# Varying a nanobody against the immunity protein Imm1

The target is immunity protein Imm1 from Thermoactinomycetaceae: MKWELCLERIDYVETLPTWERVYEVIKQMDGKKLTNFSLDPLNGEGASLLCGGGDLIDGERRYKVEYFNEEDGSGYYLINPEEPEDKEYELTIQVSDVQPAKYCVKQEDVIKAFEYFYKTGQRNPELQWEEY

The starting nanobody, numbered sequentially rather than by an antibody scheme, is: QVQLVESGGGLVQAGGSLRLSCAASGFTLRRAETGWYRQAPGKQRELVAAITKDGDLDYADFVKGRFTISRGNAKNTVYLQMNSLSVEDTAVYYCATTRTFLGGSITRTYWGQGTQVTVSS

Computed backbone of the complex, before any changes:
């Protein structure tokens, strides 16, 4: 799969990033200096995977992950099934806002989602996703 | 790759009409807010007209009913019909589209290259 890596702003794009580069970006997200990135299809066909946040919440970094398929317009959020439905966290994705806790996933799951997507262009089937 | 291509600009006499087109590729305009902006020499870029994903329309006050924005979803194109043109409408006209991601937390704005409109007296 051929990707573009978009960091924070639409005009900062790296072409054909390595997986190691993507992994490094995930590790750098802190909800402050780097609050979002995406992998977008180089040819404009297929899906994008976007990640926002990286804020520390109770000693652990939390992120929101979105899969969006340009071809059929469908979208999914990665969910953390261990979080209660009525809890919320504050994430910084350019600006700070309240997010349902079920959409605030841990770094381990971000890595699993992005590694599978980097290789396949698809949602990781071992993770849980909610269509919106 | 998201791209916007404007066309339909040119030279026209005052009182005349032009129709600008903004064709999109790499995404669907139905799901985005699209606007026309203009920039005259020595002035800041300003909104002319916008159409939301829901079809709501917004016009700058200086338009005064002379221009109409519309969207042709089948052609993935947004139009600006410009009537009763005056010299003050001389500018480069830009198409821009705004998309949101991550539940609205991220906005991405894409610009076209611009098309020149010149109105002679």
């Amino acid at each position: 799969m051929k990707w573009e890596l978009c960091l924070e702003r639409i005009d900062y794009v790296e072409t054909l990033p390595t997986w190691e580069r993507v992994y490094e970006v995930i590790k750098q997200m802190d909800g402050k200096k780097l609050t979002n990135f995406s992998l977008d299809p180089l040819n404009g066909e297929g899906a994008s995977l976007l990640c926002g946040g990286g804020d520390l919440i109770d000693g652990e970094r939390r992120y929101k992950v979105e899969y969006f398929n340009e071809e059929d317009g469908s979208g999914y959020y990665l969910i953390n099934p261990e979080e209660p439905e009525d809890k919320e966290y504050e994430l910084t994705i350019q600006v700070s806002d309240v997010q349902p806790a079920k959409y605030c996933v841990k770094q381990e799951d971000v890595i699993k989602a992005f590694e599978y997507f980097y290789k396949t262009g698809q949602r990781n089937p071992e993770l849980q996703w909610e269509e919106y | 790759q998201v791209q916007l291509v404007e066309s339909g600009g040119g030279l026209v006499q005052a009182g005349g009409s032009l129709r600008l087109s903004c064709a999109a590729s790499g995404f669907t305009l139905r799901r985005a807010e699209t606007g026309w902006y203009r920039q005259a020499p020595g002035k800041q870029r300003e909104l002319v007209a916008a159409i939301t994903k829901d079809g709501d329309l917004d016009y700058a006050d200086f338009v005064k009913g002379r221009f109409t924005i519309s969207r042709g979803n089948a052609k993935n194109t947004v139009y600006l019909q410009m009537n009763s043109l005056s010299v003050e409408d001389t500018a480069v006209y830009y198409c821009a589209t705004t998309r949101t991601f991550l539940g609205g937390s991220i906005t991405r704005t894409y610009w076209g290259q611009g098309t020149q409109v010149t109105v002679s007296s």

All structures and binding outcomes here are computed predictions, not laboratory measurements.

## Step 1: Phe101Glu

The Phe101Glu variant is predicted to bind the target less tightly than the starting design. Phe101, in the binder's CDR3 loop, rests against Leu50 on a target strand. Glutamate cannot be placed reliably, but a charged group plausibly makes a poor partner for leucine. Phe101 stays.

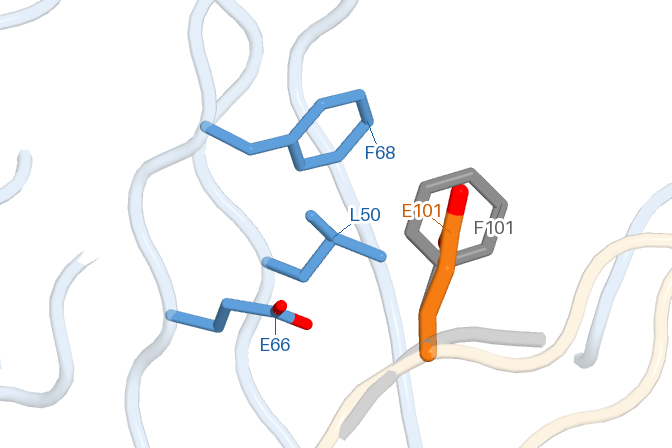
Phe101Glu, with the old side chain in gray, the new one in orange, and target Leu50, Glu66 and Phe68 in blue. The close-ups each come from a single predicted structure, whose polar contacts are dashed; the text follows the consensus of the predictions, so the two can differ.

## Step 2: Arg99Tyr and Arg108Val

Taken together, Arg99Tyr and Arg108Val appear to disfavor predicted binding. These CDR3 arginines form salt bridges, Arg99 with target Glu70 and Arg108 with target Asp40. Arg108 also hydrogen-bonds to target Ser38 and touches Ile10. The variant's geometry is uncertain, but neither replacement can form a salt bridge, which may explain the loss. Both arginines remain.

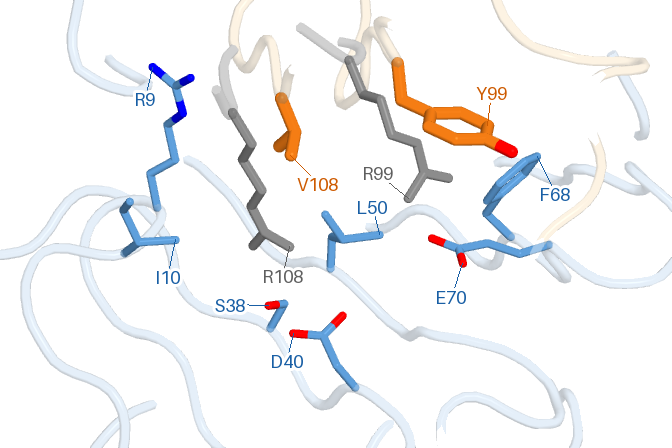
Arg99Tyr and Arg108Val with target Ile10, Ser38, Asp40 and Glu70.

## Step 3: Phe101Asn and Leu102His

After Phe101Asn and Leu102His, the binder is expected to bind far more loosely. Both original residues touch target Leu50, and Leu102 also reaches target Lys64, Glu66 and Ile93. No dependable structure emerges for the variant. More polar side chains probably suit this patch poorly, though their separate effects are unknown. Neither is kept.

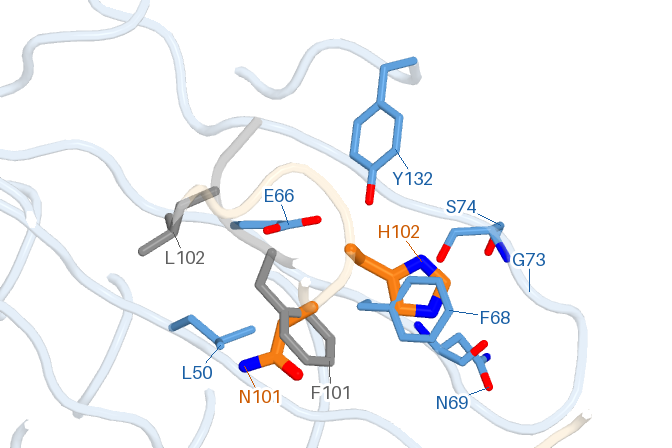
Phe101Asn and Leu102His, laid onto the earlier design's pose, with target Leu50, Glu66 and Phe68.

## Step 4: Gly26Thr and Ser105Val

The modelled complex with Gly26Thr and Ser105Val is about as tight as the starting one. In CDR1, Gly26 only grazes target Gly44, whereas threonine touches target Glu71 and Asp72 and hydrogen-bonds to the Glu71 backbone. In CDR3, Val105 keeps serine's contact with target Ile93 and adds Gln94.

The binder also shifts, gaining some contacts and losing others, including the salt bridge from Arg99 to target Glu70. Gains and losses may cancel, and the starting design stands.

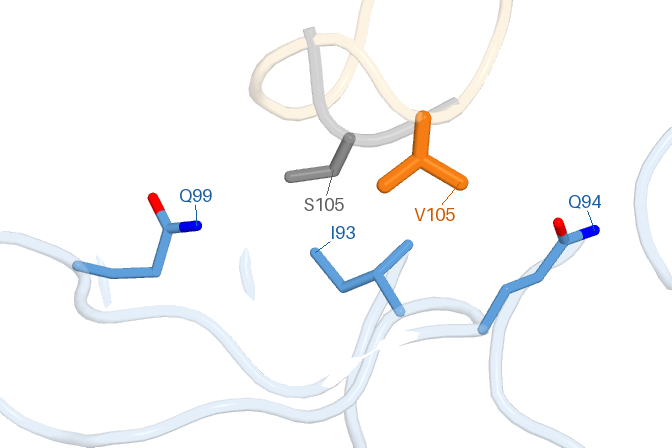
Ser105Val with target Ile93, Gln94 and Gln99.

## Step 5: Leu102Phe

Taken on its own, Leu102Phe appears to favor predicted binding. Phenylalanine retains leucine's contacts, including the hydrogen bond from its backbone to target Glu66, and also reaches target strand residues Cys51, Gly52 and Val65. The larger, flat ring seems to fill space that leucine leaves open. Phe102 is carried forward.

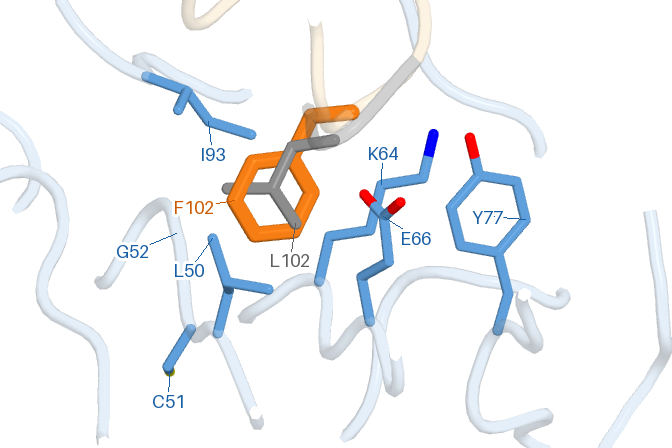
Leu102Phe among target Leu50, Cys51, Gly52, Lys64, Glu66 and Ile93.

## Step 6: Gly26Arg and Phe102Tyr

After Gly26Arg and Phe102Tyr, the binder is predicted to bind far more loosely than the best design so far. Gly26 hardly meets the target, while Phe102 is closely surrounded by it. The variant cannot be positioned with confidence. Burying a tyrosine hydroxyl may be costly, but the bulky arginine could also be responsible. Both changes are dropped.

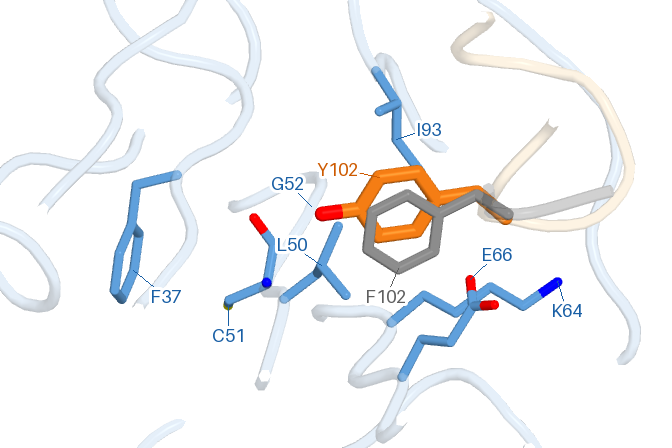
Phe102Tyr with target Phe37, Leu50, Gly52, Lys64 and Ile93.

## Step 7: Arg31Tyr

The Arg31Tyr variant is computed to bind far more tightly than the best design so far. In CDR1, Arg31 touches target Gly73 and hydrogen-bonds to its backbone. Tyrosine lies against target Phe68, Asp72 and Gly73 and bonds to the Asp72 backbone instead.

Nearby, binder Thr28 gains hydrogen bonds with target Glu70, suggesting that the ring helps seat CDR1 against this acidic loop. Tyr31 joins Phe102 in the design.

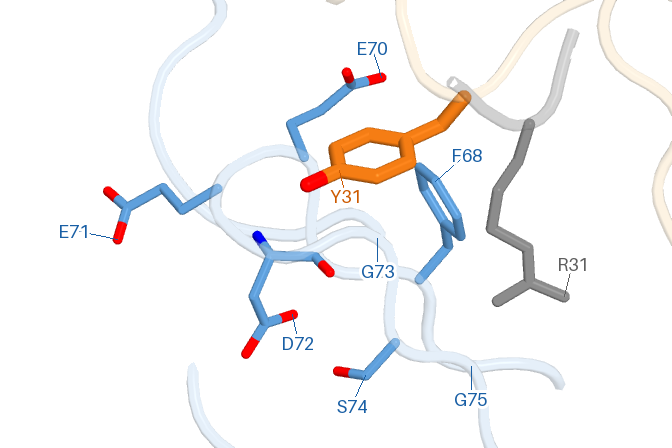
Arg31Tyr with target Phe68, Glu70, Asp72 and Gly73.

## Step 8: Gly26Gln and Phe101Arg

As a pair, Gly26Gln and Phe101Arg appear to disfavor modelled binding strongly. Gln26 turns a glancing contact with target Asn43 into packing and a hydrogen bond. Arg101 keeps the target neighbors that Phe101 now has, Leu50, Glu66 and Phe68, and adds a salt bridge to Glu66 and a hydrogen bond to Ser48.

However, binder Thr28 loses some of its bonds to target Glu70, and binder Arg99 leaves target Phe68. These losses, or the cost of drawing a charge out of water, may outweigh the new bonds. Neither change is kept.

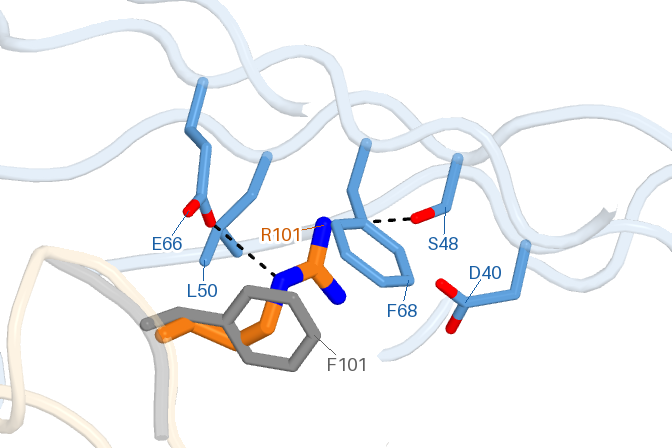
Phe101Arg with target Ser48, Leu50, Glu66 and Phe68.

## Step 9: Tyr31Phe

After Tyr31Phe, the binder is expected to bind much as before. The ring still lies against target Phe68, Asp72 and Gly73, but the hydrogen bond to the Asp72 backbone is gone. The benefit at this position therefore seems to come mainly from the ring. Tyr31 stays.

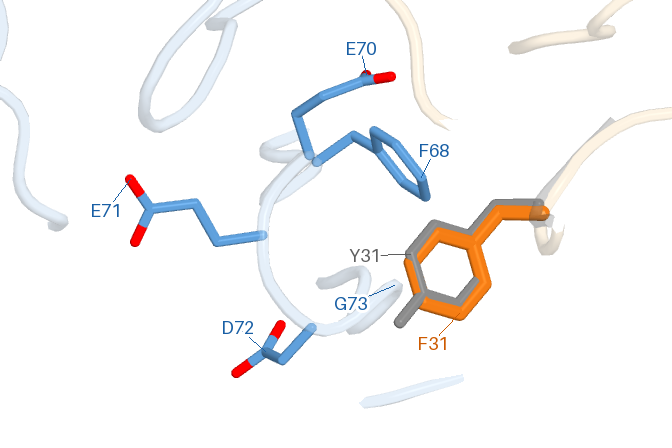
Tyr31Phe with target Phe68, Asp72 and Gly73.

## Step 10: Arg99Ser and Phe101Leu

The predicted complex with Arg99Ser and Phe101Leu is far weaker than that of the best design so far. Both original residues touch target Phe68, and Arg99 pairs with target Glu70. The new arrangement is uncertain, but serine lacks the charge and leucine lacks the ring, and either loss could matter. Both changes are set aside.

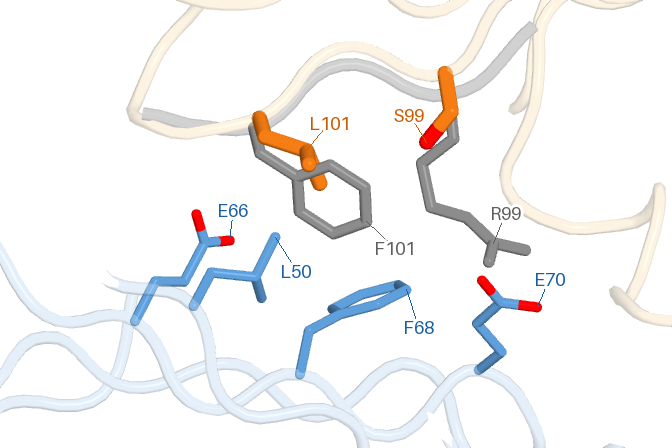
Arg99Ser and Phe101Leu with target Leu50, Glu66, Phe68 and Glu70.

## Step 11: Arg108Trp and Tyr110Ile

Together, Arg108Trp and Tyr110Ile appear to disfavor computed binding by a wide margin. Tryptophan only brushes the target, giving up arginine's bonds to target Ser38 and Asp40. Further along CDR3, Ile110 scarcely reaches target Ile10, on which Tyr110 rests. Losing both polar bonds and packing probably loosens this end of the loop. Arg108 and Tyr110 remain.

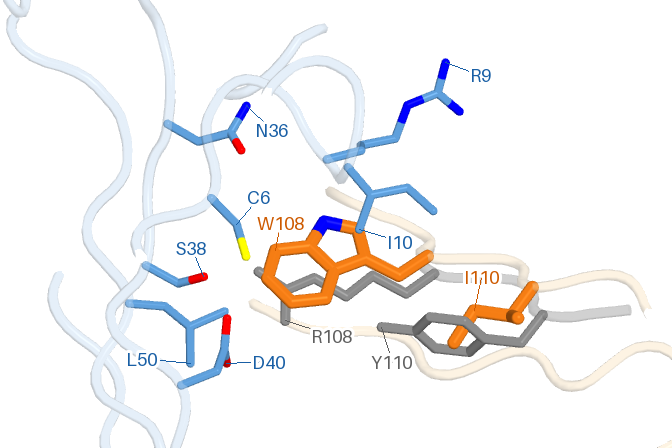
Arg108Trp and Tyr110Ile with target Ile10, Asn36, Ser38 and Asp40.

## Step 12: Thr28Lys and Ile106Leu

After Thr28Lys and Ile106Leu, predicted binding is about the same. Of threonine's hydrogen bonds with target Glu70, Lys28 keeps only the one from its own backbone, and it forms no salt bridge. In CDR3, Leu106 keeps target Asn36 and Gln94 but leaves Ile93. New hydrogen bonds elsewhere, including one from binder Ser105 to target Gln99, may offset the losses. The pair is not adopted.

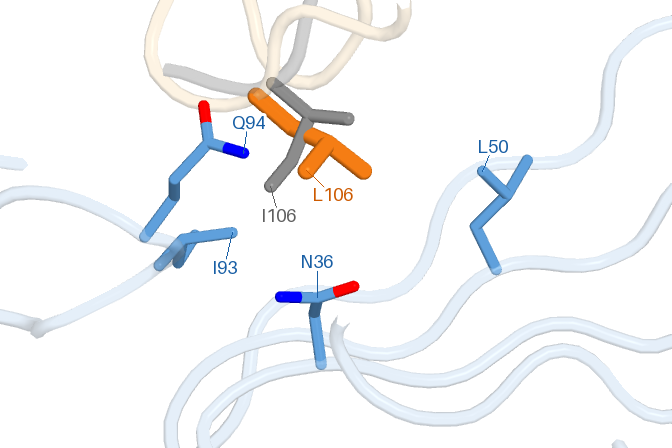
Ile106Leu with target Asn36, Leu50, Ile93 and Gln94.

## Step 13: Phe101Tyr

The Phe101Tyr variant is modelled to bind about as tightly as the best design so far. Either ring touches target Leu50, Glu66 and Phe68, and the added hydroxyl makes no hydrogen bond to the target. It seems simply to be tolerated, and the design is unchanged.

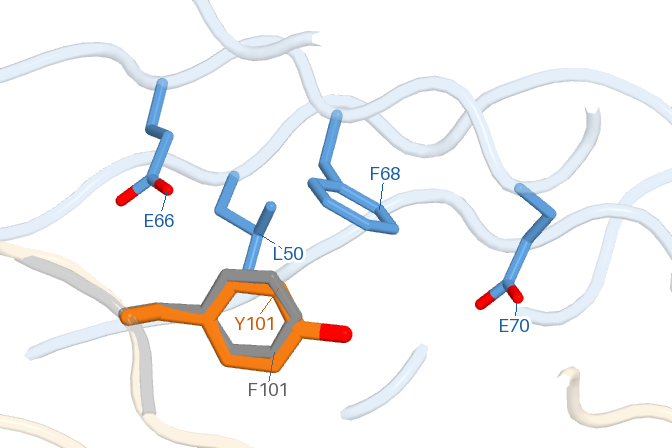
Phe101Tyr with target Leu50, Glu66, Phe68 and Glu70.

## Step 14: Phe101Tyr and Ile106Leu

In combination, Phe101Tyr and Ile106Leu appear to favor predicted binding. Tyr101 keeps phenylalanine's contacts. Leu106 again holds target Asn36 and Gln94 while releasing Ile93, and binder Ser105 again gains a hydrogen bond to target Gln99.

Since Tyr101 alone is neutral, Leu106 seems to help in its company, perhaps by letting the loop settle differently. Whether it needs Tyr101 is untested. Both changes are carried forward.

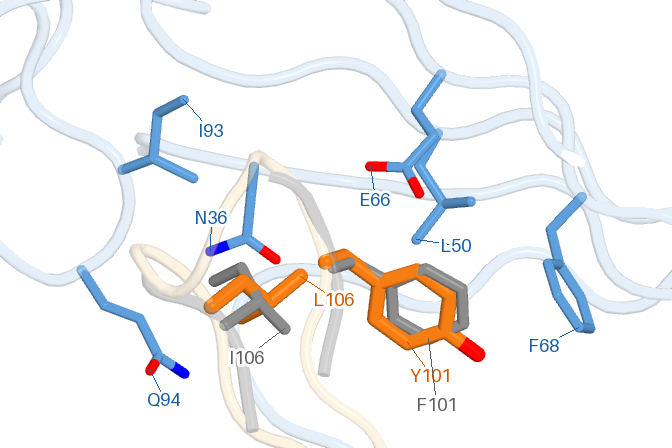
Phe101Tyr and Ile106Leu with target Asn36, Leu50, Phe68, Ile93 and Gln94.

## Step 15: Ser105Val

After Ser105Val, the binder is expected to bind more loosely. Valine still touches target Ile93 and adds Asp97, but it has no hydroxyl to bond with target Gln99. New contacts from binder Leu106 and Arg108 to target Arg9 apparently do not compensate. Ser105 stays.

The same change belongs to a neutral pair in step 4, where the design has no bond to target Gln99 to lose.

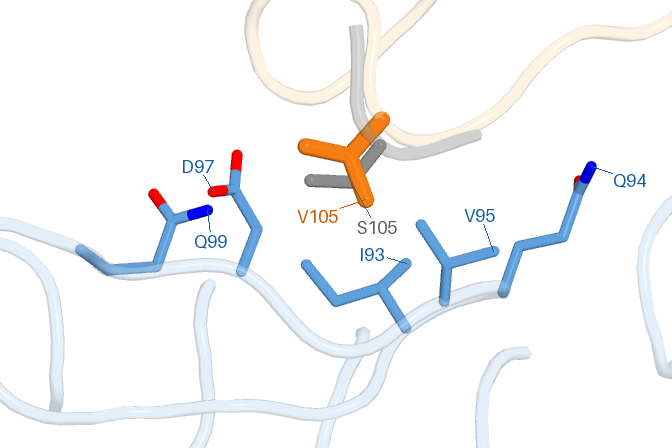
Ser105Val with target Ile93, Asp97 and Gln99.

## Step 16: Tyr101Met and Ser105Leu

The computed complex with Tyr101Met and Ser105Leu is less tight than that of the best design so far. Methionine keeps target Leu50 but loses Glu66 and Phe68. Leu105 spreads onto target Val95 and Asp97 and gains backbone hydrogen bonds, yet forfeits serine's bond to target Gln99. Either loss could outweigh the gains, and neither change is kept.

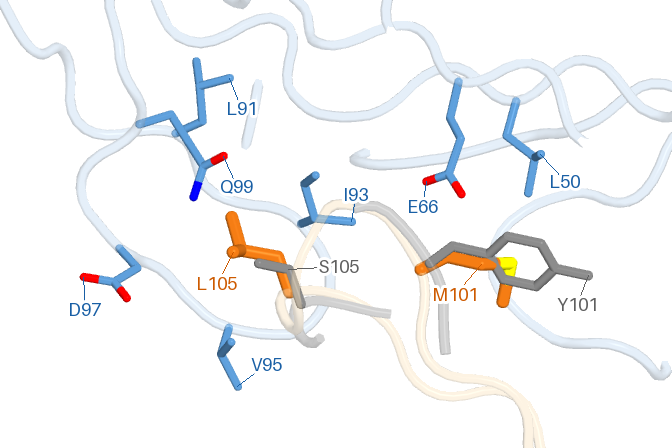
Tyr101Met and Ser105Leu with target Leu50, Glu66, Ile93, Val95 and Gln99.

## Step 17: Phe102Trp

Taken on its own, Phe102Trp appears to disfavor predicted binding. Tryptophan keeps all of phenylalanine's contacts and reaches target Tyr77, but the backbone of binder Gly103 loses its hydrogen bond to that residue. The double ring may crowd the site. Phe102 stays.

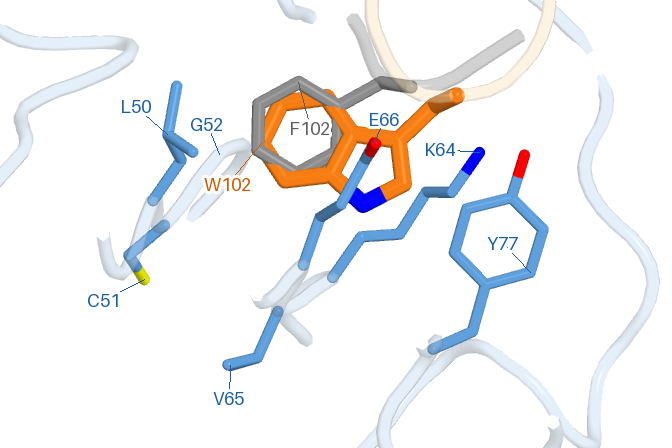
Phe102Trp with target Leu50, Gly52, Lys64, Glu66 and Tyr77.

## Step 18: Phe102Ile

After Phe102Ile, the binder is predicted to bind more loosely. Isoleucine keeps the backbone hydrogen bond but no longer packs against target Gly52, Val65 or Glu66, and binder Tyr101 also loses touch with Glu66. Despite new bonds elsewhere in CDR3, the smaller, branched side chain seems to underfill the site. Phe102 is retained.

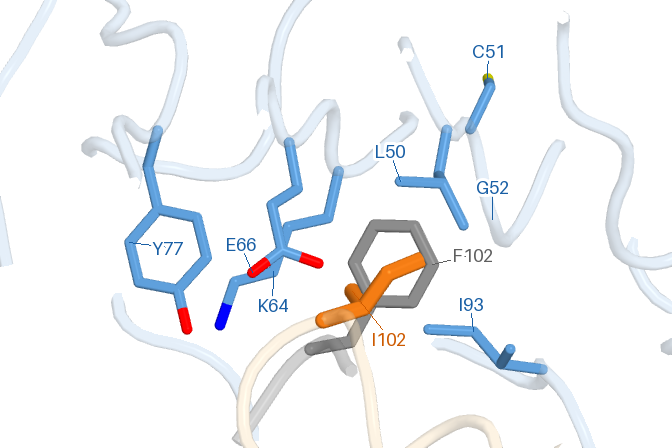
Phe102Ile with target Leu50, Cys51, Gly52, Lys64, Glu66 and Ile93.

## The final design

The best design overall comes from step 14 and carries Arg31Tyr, Phe101Tyr, Leu102Phe and Ile106Leu. Its interface is modelled with confidence, and it is predicted to bind far more tightly than the start.

Its sequence is: QVQLVESGGGLVQAGGSLRLSCAASGFTLRYAETGWYRQAPGKQRELVAAITKDGDLDYADFVKGRFTISRGNAKNTVYLQMNSLSVEDTAVYYCATTRTYFGGSLTRTYWGQGTQVTVSS

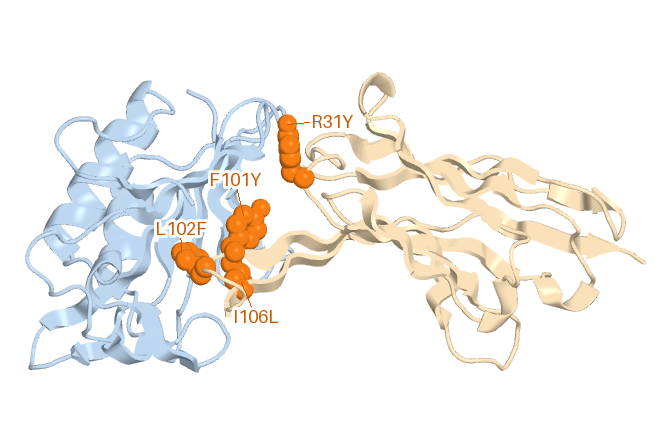
The final complex, with the target in pale blue, the binder in pale orange, and side chains that differ from the start as orange spheres.

## What Imm1 wants from a binder

The predictions favor aromatic rings at three binder positions. Position 102 prefers phenylalanine, among target Leu50, Gly52, Lys64 and Ile93. Positions 31 and 101 accept tyrosine or phenylalanine, and both rings meet target Phe68.

Around these rings, the favored design keeps Arg99 and Arg108 opposite target Glu70 and Asp40. The small hydroxyl-bearing Thr28 and Ser105 hydrogen-bond to target Glu70 and Gln99. Binder Leu106 lies against target Asn36 and Gln94, and binder Tyr110 against target Ile10. The evidence for positions 28, 99, 106, 108 and 110 comes from paired changes, so their individual roles are less certain.

The predictions argue against charged or non-aromatic residues at binder position 101, aliphatic residues or tryptophan at 102, and possibly tyrosine there too. They also discourage removing the two arginines, or making position 105 hydrophobic once its serine bonds to the target. Extra contacts do not reliably improve predicted binding when they displace existing hydrogen bonds or salt bridges.